Side-chain substitutions in a minibinder against a bacterial PC4 domain protein

The binder covers a face of β-strands, together with the nearby N-terminus, on a transcriptional coactivator p15 (PC4) C-terminal domain-containing protein from Planctomycetota. Aromatic, small polar and charged side chains share this surface. All structures and outcomes here are computer predictions, with no measurement behind them.

Target sequence: MKPVHVIRLRGITASVFANIAETKNGDVTFHKVSMQRTYKDGSEFKTTSTFGRDDLPIVRLLTDRAWQFILDTEATRGREENSAE

Starting binder, 70 residues: SNVDDFTPSQWNFVEFLWMYLLEGGEIADLIITVMKKTGRSEKDAARFLRDVKKAKTYDEAAAAFAKLLN

Predicted starting complex, target first:
């Protein structure tokens, strides 16, 4: 349930979660990314899953960085498994 | 409440609070948000936010939030 990685910029957040699926050949880890935007409405901070036009360059950046994190994490896990001998 | 039972929304909320304060945001900016999110008093929200500001890790901030929810 705890995110394994969180990336934020200018009120936009990408949170990376790890899920484990059991298979007959062992467990498989896969990652999902939650995107949200936090904004202030009067005196209250609120969140939304929608983004305006000018938010999209930031969404692109954070999505790319989340993807790179996932690739690096999965590569590190693969290296550790191969070097367990 | 226990951090192991947190929803993704609760984890994201704690992360937002902690980083806002680390980046120099003021506790006063967050009081109403915490009160509305949790139903707790202004006094309890303020005490919680002081604990979050002191937190050295994300896990410490989350533990403070779990305590607020109990």
């Amino acid at each position: 349930m705890k995110p394994v990685h969180v990336i934020r910029l200018r009120g936009i957040t990408a949170s990376v979660f790890a899920n484990i699926a059991e298979t007959k050949n062992g467990d498989v880890t896969f990652h999902k990314v939650s995107m949200q935007r936090t904004y202030k409405d009067g005196s209250e901070f609120k969140t939304t899953s929608t983004f305006g036009r000018d938010d999209l360059p930031i969404v692109r950046l954070l999505t790319d960085r989340a993807w790179q994190f996932i690739l690096d994490t999965e590569a590190t896990r693969g290296r550790e498994e191969n070097s367990a001998e | 409440s226990n951090v192991d039972d947190f929803t993704p929304s609760q984890w994201n909320f704690v992360e937002f609070l902690w980083m806002y304060l680390l980046e120099g945001g003021e506790i006063a900016d967050l009081i109403i948000t915490v009160m509305k999110k949790t139903g707790r008093s202004e006094k309890d929200a303020a005490r919680f936010l002081r604990d979050v500001k002191k937190a050295k890790t994300y896990d410490e901030a989350a533990a403070a939030f779990a305590k607020l929810l109990n």

In the starting model, binder helix 1 lies across the strands, helix 2 meets target E44 and F45, and helix 4 reaches target K2 and P3. Each candidate is built from the current lead, the best design so far, and compared with it.

1. The E15Y candidate, set against the starting design, is predicted to be a much stronger binder. Binder E15, in helix 1, packs on target V6 and forms a salt bridge with target R8. Tyrosine gives up the bridge and packs on both, while binder N12 loses a hydrogen bond to target Q36. A broad ring against valine and the flat end of arginine appears to be worth more than the ion pair. E15Y is carried forward.

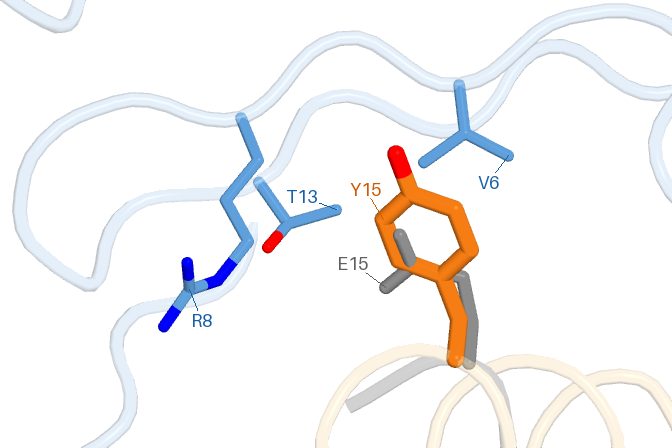
E15Y beside target V6, R8 and T13, with the old side chain gray, the new one orange and target residues blue. Throughout, dashed lines are the polar contacts of just the one model drawn; the description keeps to bonds found in a majority of the models.

2. With the current lead as the baseline, F16H+L30F+Y58L sharply lowers predicted affinity. In the lead, binder F16 (helix 1) packs on target T38 and F45, L30 (helix 2) on F45, and Y58 (helix 4) on K2 and P3. The candidate cannot be placed reliably on the target, and the three effects cannot be separated.

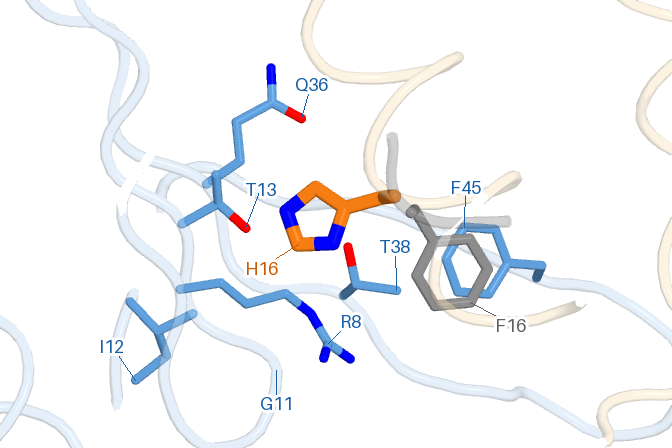
F16H near target Q36, T38 and F45.

3. Applied to the current lead, N12K favors binding in the model. Binder N12, in helix 1, hydrogen-bonds to target S15 and packs on Q36. Lysine packs on target S15, F17 and Q36 and hydrogen-bonds to S34. Its long chain with a polar tip probably suits this mix of aromatic and hydroxyl groups. N12K joins the lead.

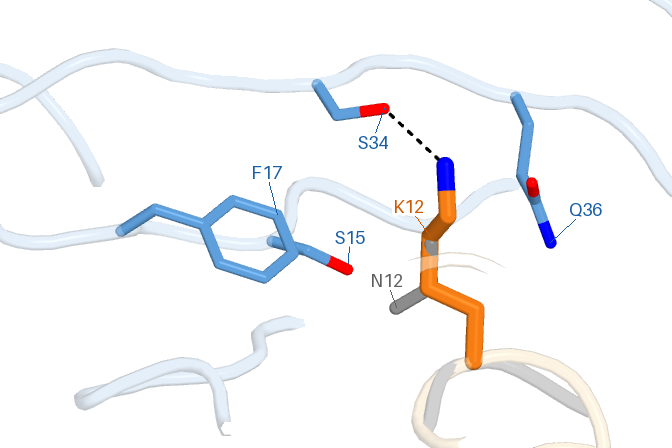
N12K with target S15, F17, S34 and Q36.

4. The F16Y+M19Y+D59Q candidate is expected to bind far worse. It adds a hydroxyl to the ring lying on target T38 and F45, enlarges the helix 1 residue on target R8, and removes the helix 4 charge paired with target K2. No dependable complex emerges, so crowding and the missing charge both remain possible causes.

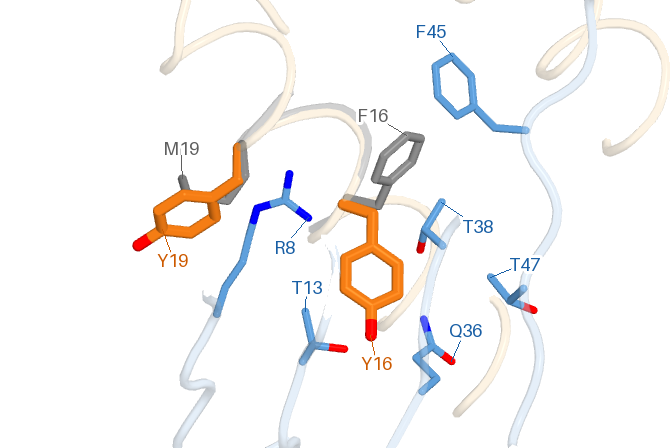
M19Y and F16Y, laid onto the earlier design's pose, near target R8, T38 and F45.

5. The binder bearing F6Y+I32Y+T33S is predicted to hold the target far less well than the current lead. In the lead, loop residue F6 makes a backbone hydrogen bond with target M1. In binder helix 2, I32 grazes target S43 and T33 hydrogen-bonds to the backbone of target F45. Both bonds remain chemically possible, so these contacts do not explain why the candidate's position is unresolved.

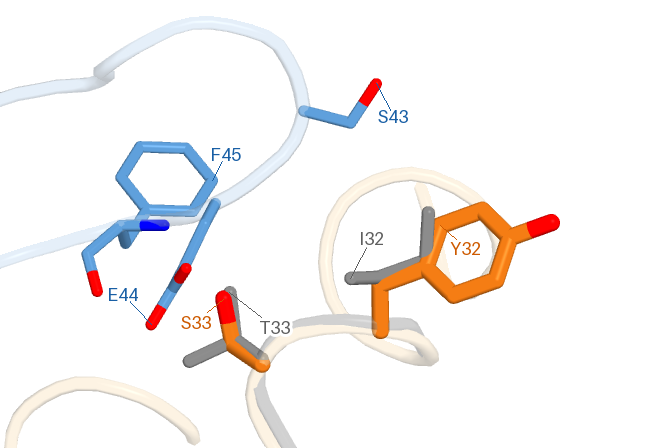
T33S and I32Y, laid onto the earlier design's pose, near target S43, E44 and F45.

6. With L30F, the modelled interaction is severely undermined. Binder L30 packs on target F45, whereas the phenylalanine candidate finds no convincing fit. The space beside F45 may be too tight for a ring. This substitution alone could account for the result of candidate 2, although it does not clear the other two.

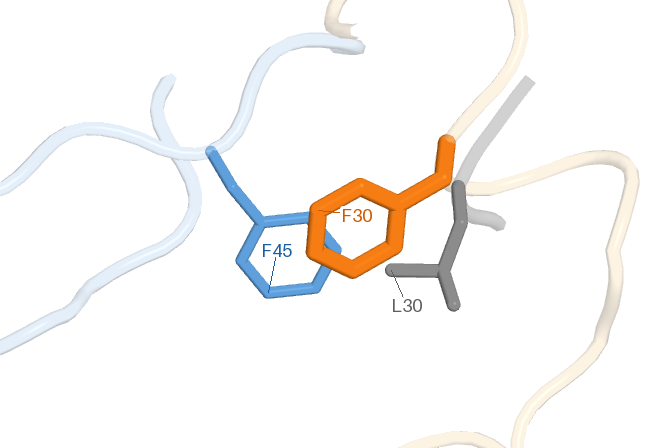
L30F beside target F45.

7. Against the current lead, Y15R makes a much weaker predicted binder, with no trustworthy placement. Binder Y15 packs on target V6 and R8. Arginine removes that ring and would bring a positive charge close to R8, so repulsion plausibly compounds the loss of packing.

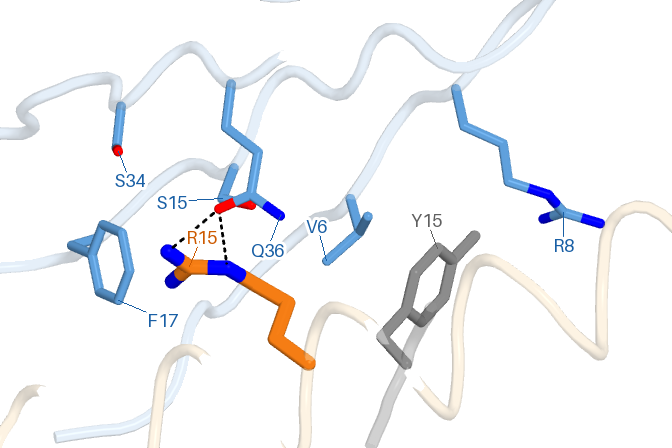
Y15R near target V6, R8 and S15.

8. Relative to the current lead, V3P+P8Q+Y20V raises predicted affinity. Binder position 3, in a loop, has no steady target contact before or after. In helix 1, Q8 packs on target F17 as proline did, and V20 on target F45 as tyrosine did. Elsewhere, binder Y15 gains target T13 and binder F16 gains K46 and T47, while binder K12 loses target S15 and binder Y58 loses K2. Helix 1 may settle differently on the strands, but no one substitution can be credited. All three are carried forward.

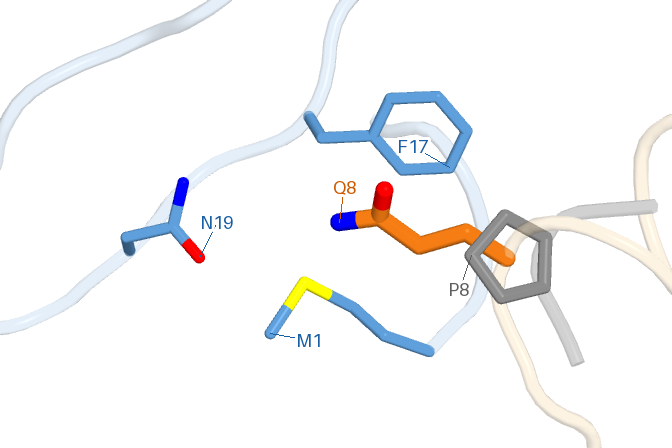
P8Q near target M1, F17 and N19.

9. Introduced into the new lead, L30Y strongly disfavors predicted binding. The leucine on target F45 again becomes a ring, and again the model cannot settle on a complex. Together with L30F, this suggests a size or shape limit at binder position 30.

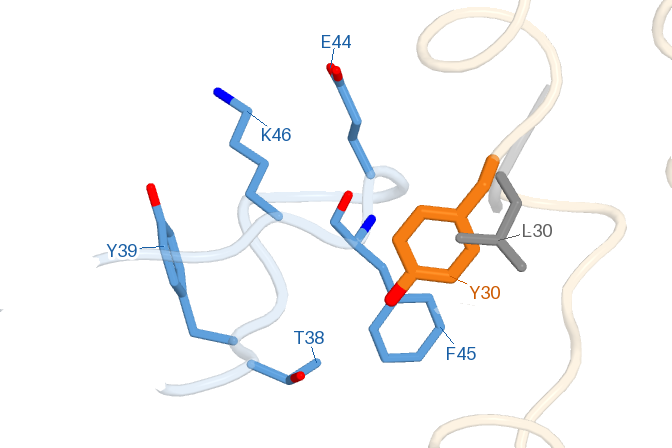
L30Y, laid onto the earlier design's pose, near target T38, E44 and F45.

10. The F6Y+W11R+K12E candidate binds far worse by computation and has no credible pose. Besides altering the loop next to target M1, it replaces the helix 1 tryptophan that covers target M1, K2 and P3, and reverses the charge of the residue on target F17 and S34. Either loss could matter, but neither is isolated.

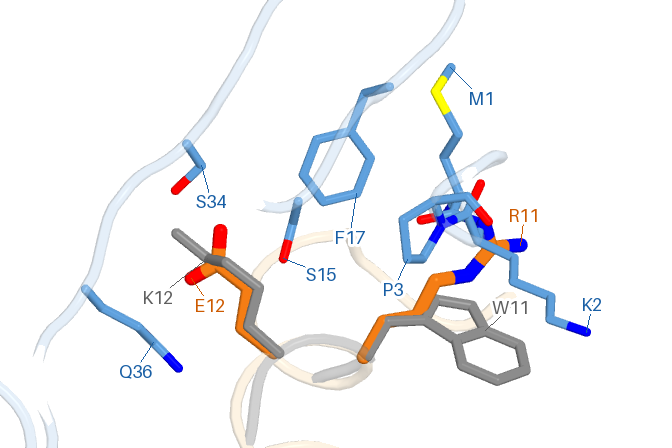
W11R and K12E, laid onto the earlier design's pose, near target M1, K2, P3, F17 and S34.

11. The binder bearing K12M is expected to grip the target less well than the current lead. Methionine keeps the packing on target F17 and adds P3, V6 and S15, but loses the hydrogen bond to S34. Binder Y15 and F16 also lose the contacts gained in candidate 8, though binder K36 gains packing on target E44 and Y58 on K2. Length with a polar tip seems to serve better here than extra nonpolar contact.

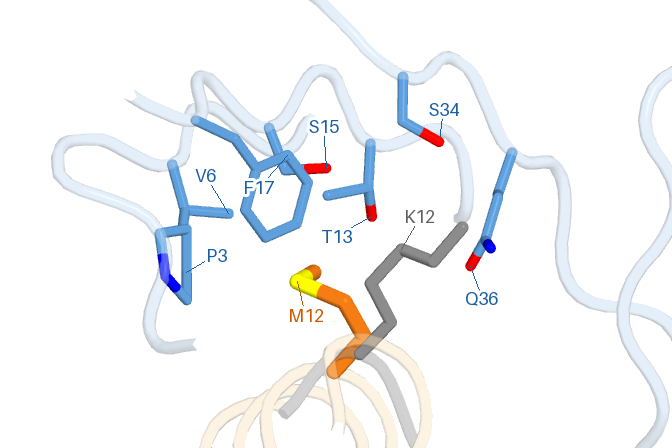
K12M among target P3, V6, S15, F17 and S34.

12. Under F16Q+M19D+A28S, the predicted interaction is greatly weakened, and the binder's location becomes uncertain. Polar groups replace the ring on target T38, F45, K46 and T47 and the methionine on target R8. Binder A28, in helix 2, only brushes target S43. Lost nonpolar packing is a reasonable inference, and the chance to pair aspartate with R8 does not rescue the combination.

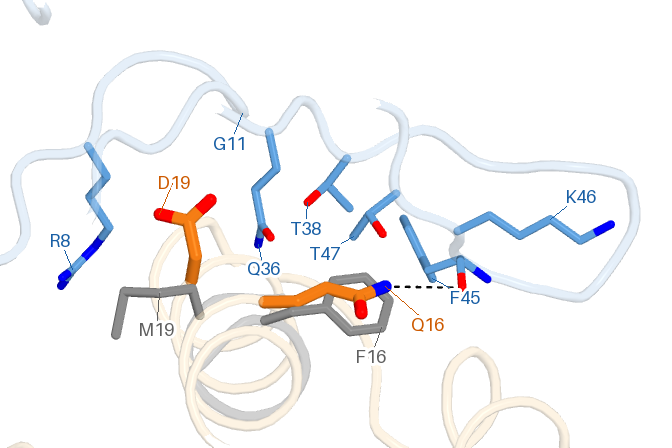
F16Q and M19D near target R8, T38, F45 and T47.

13. Compared with the current lead, F16H+V20T+I32N is a much weaker binder in the model. Binder H16 still packs on target T38, F45 and T47 and adds a hydrogen bond to T38, but loses K46. Binder T20 stays on target F45, and position 32 remains marginal beside target E44. Most contacts survive, so the cost may lie in placing polar atoms against F45.

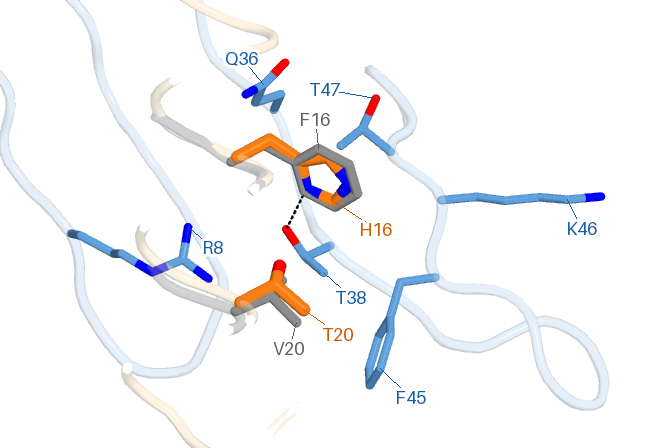
F16H and V20T near target T38, F45, K46 and T47.

14. Taking the current lead as the baseline, Y15H+T33P+D59N lowers computed affinity steeply and leaves no reliable pose. It shrinks the ring on target V6, R8 and T13, removes the hydroxyl bonded to the backbone of target F45, and neutralizes the partner of target K2. Proline may also distort helix 2. Any of these could contribute.

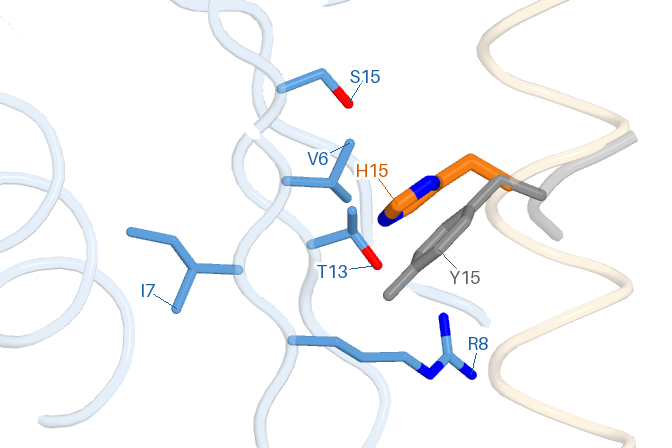
Y15H, laid onto the earlier design's pose, near target V6, R8 and T13.

15. Applied to the current lead, F16M+M19L+L30I strongly disfavors modelled binding. Binder M16 keeps target T38, F45 and T47 but not K46, L19 stays on target R8, and I30 on F45. Helix 2 gains contacts with target S43 and E44, while binder D29 loses its backbone hydrogen bond with target F45. All three replacements are nonpolar, which suggests that shape matters as well as hydrophobicity.

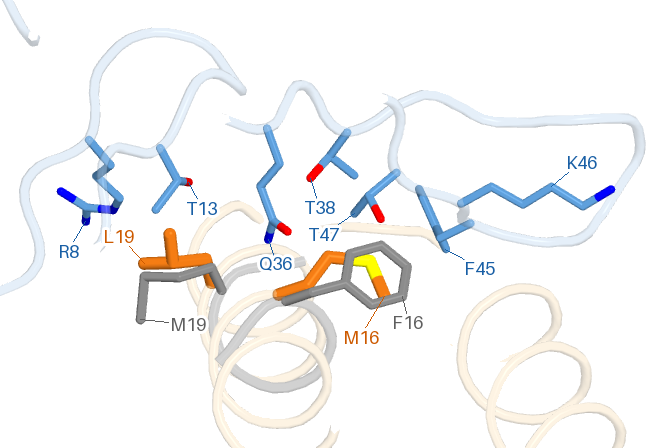
F16M and M19L near target R8, T38, F45 and T47.

16. The V20A candidate is predicted to bind far worse. Valine packs on target F45, but alanine makes no lasting contact. Binder F16 also loses target K46 and T47, and D29 loses packing on S43, though K36 gains packing on E44. Tyrosine and valine both reach F45, so alanine is probably too short to support this patch.

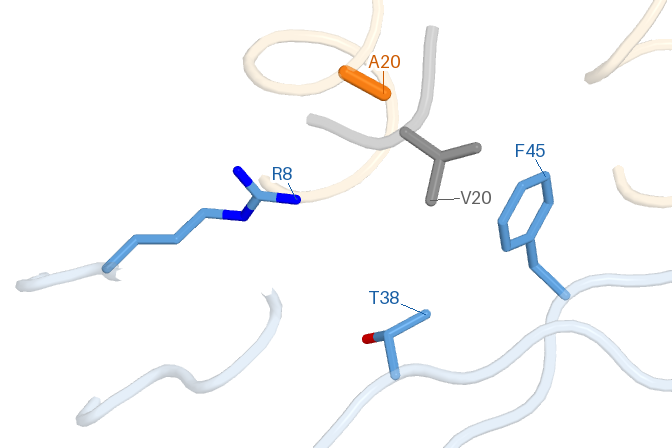
V20A near target R8, T38 and F45.

17. With E23W, the binder is expected to hold the target far less well than the current lead. Binder E23, in helix 1, forms a salt bridge with target R8, which tryptophan hardly reaches. Unlike tyrosine at position 15, this ring apparently supplies too little packing to repay the lost ion pair.

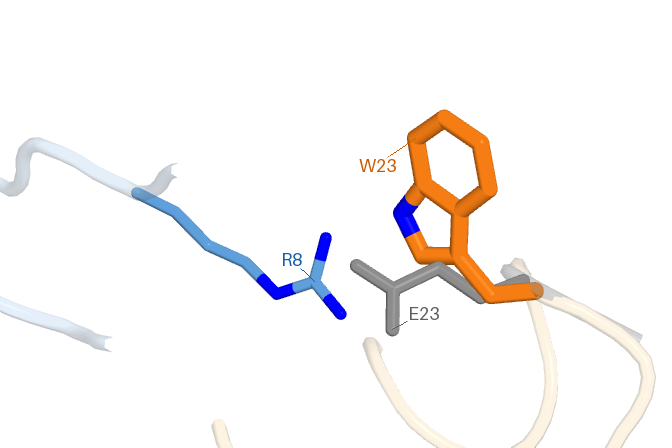
E23W beside target R8.

18. With F6I+W11F+Y15L, the computed interaction is badly undermined, and no clear binding position remains. The candidate alters the loop beside target M1, shrinks the ring on target M1, K2 and P3, and removes the ring on V6, R8 and T13. Reduced aromatic coverage is a plausible cause, though the three effects are confounded.

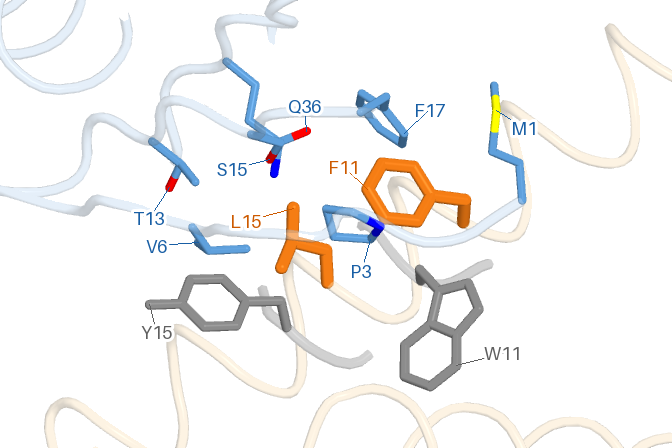
Y15L and W11F near target M1, P3, V6 and T13.

The best design is candidate 8, which carries V3P+P8Q+N12K+E15Y+Y20V. Its interface is modelled with confidence, and it is predicted to bind far better than the starting design.

Final sequence: SNPDDFTQSQWKFVYFLWMVLLEGGEIADLIITVMKKTGRSEKDAARFLRDVKKAKTYDEAAAAFAKLLN

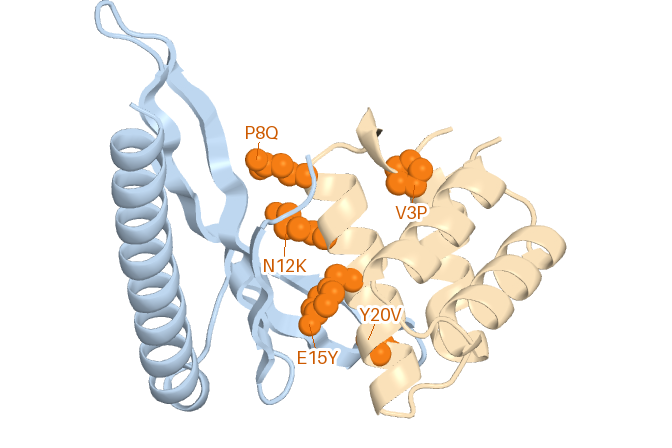
The final complex, with the target pale blue, the binder pale orange and side chains that differ from the start as orange spheres.

The predictions favor a binder that gives target R8 both packing and an opposite charge: tyrosine at binder position 15, which also covers V6 and T13, and glutamate at 23. At position 12 they favor lysine, long enough to lie on target F17 and polar enough to bond to S34. Around target F45 they favor closely fitted nonpolar side chains, with valine at 20, leucine at 30 and phenylalanine at 16, although 16 is only ever changed in combination.

Other contacts of the best design are worth keeping, though none is tested alone. Binder W11 and Y58 pack on the target's N-terminus, M19 lies on target R8, and D29 and T33 hydrogen-bond to the backbone of target F45. Binder D29, K36 and D59 form salt bridges with target K40, E44 and K2, respectively.

The predictions argue against arginine at binder position 15, methionine at 12, alanine at 20, tryptophan at 23 and an aromatic ring at 30. Less directly, they also discourage polar replacements in the cluster around target F45.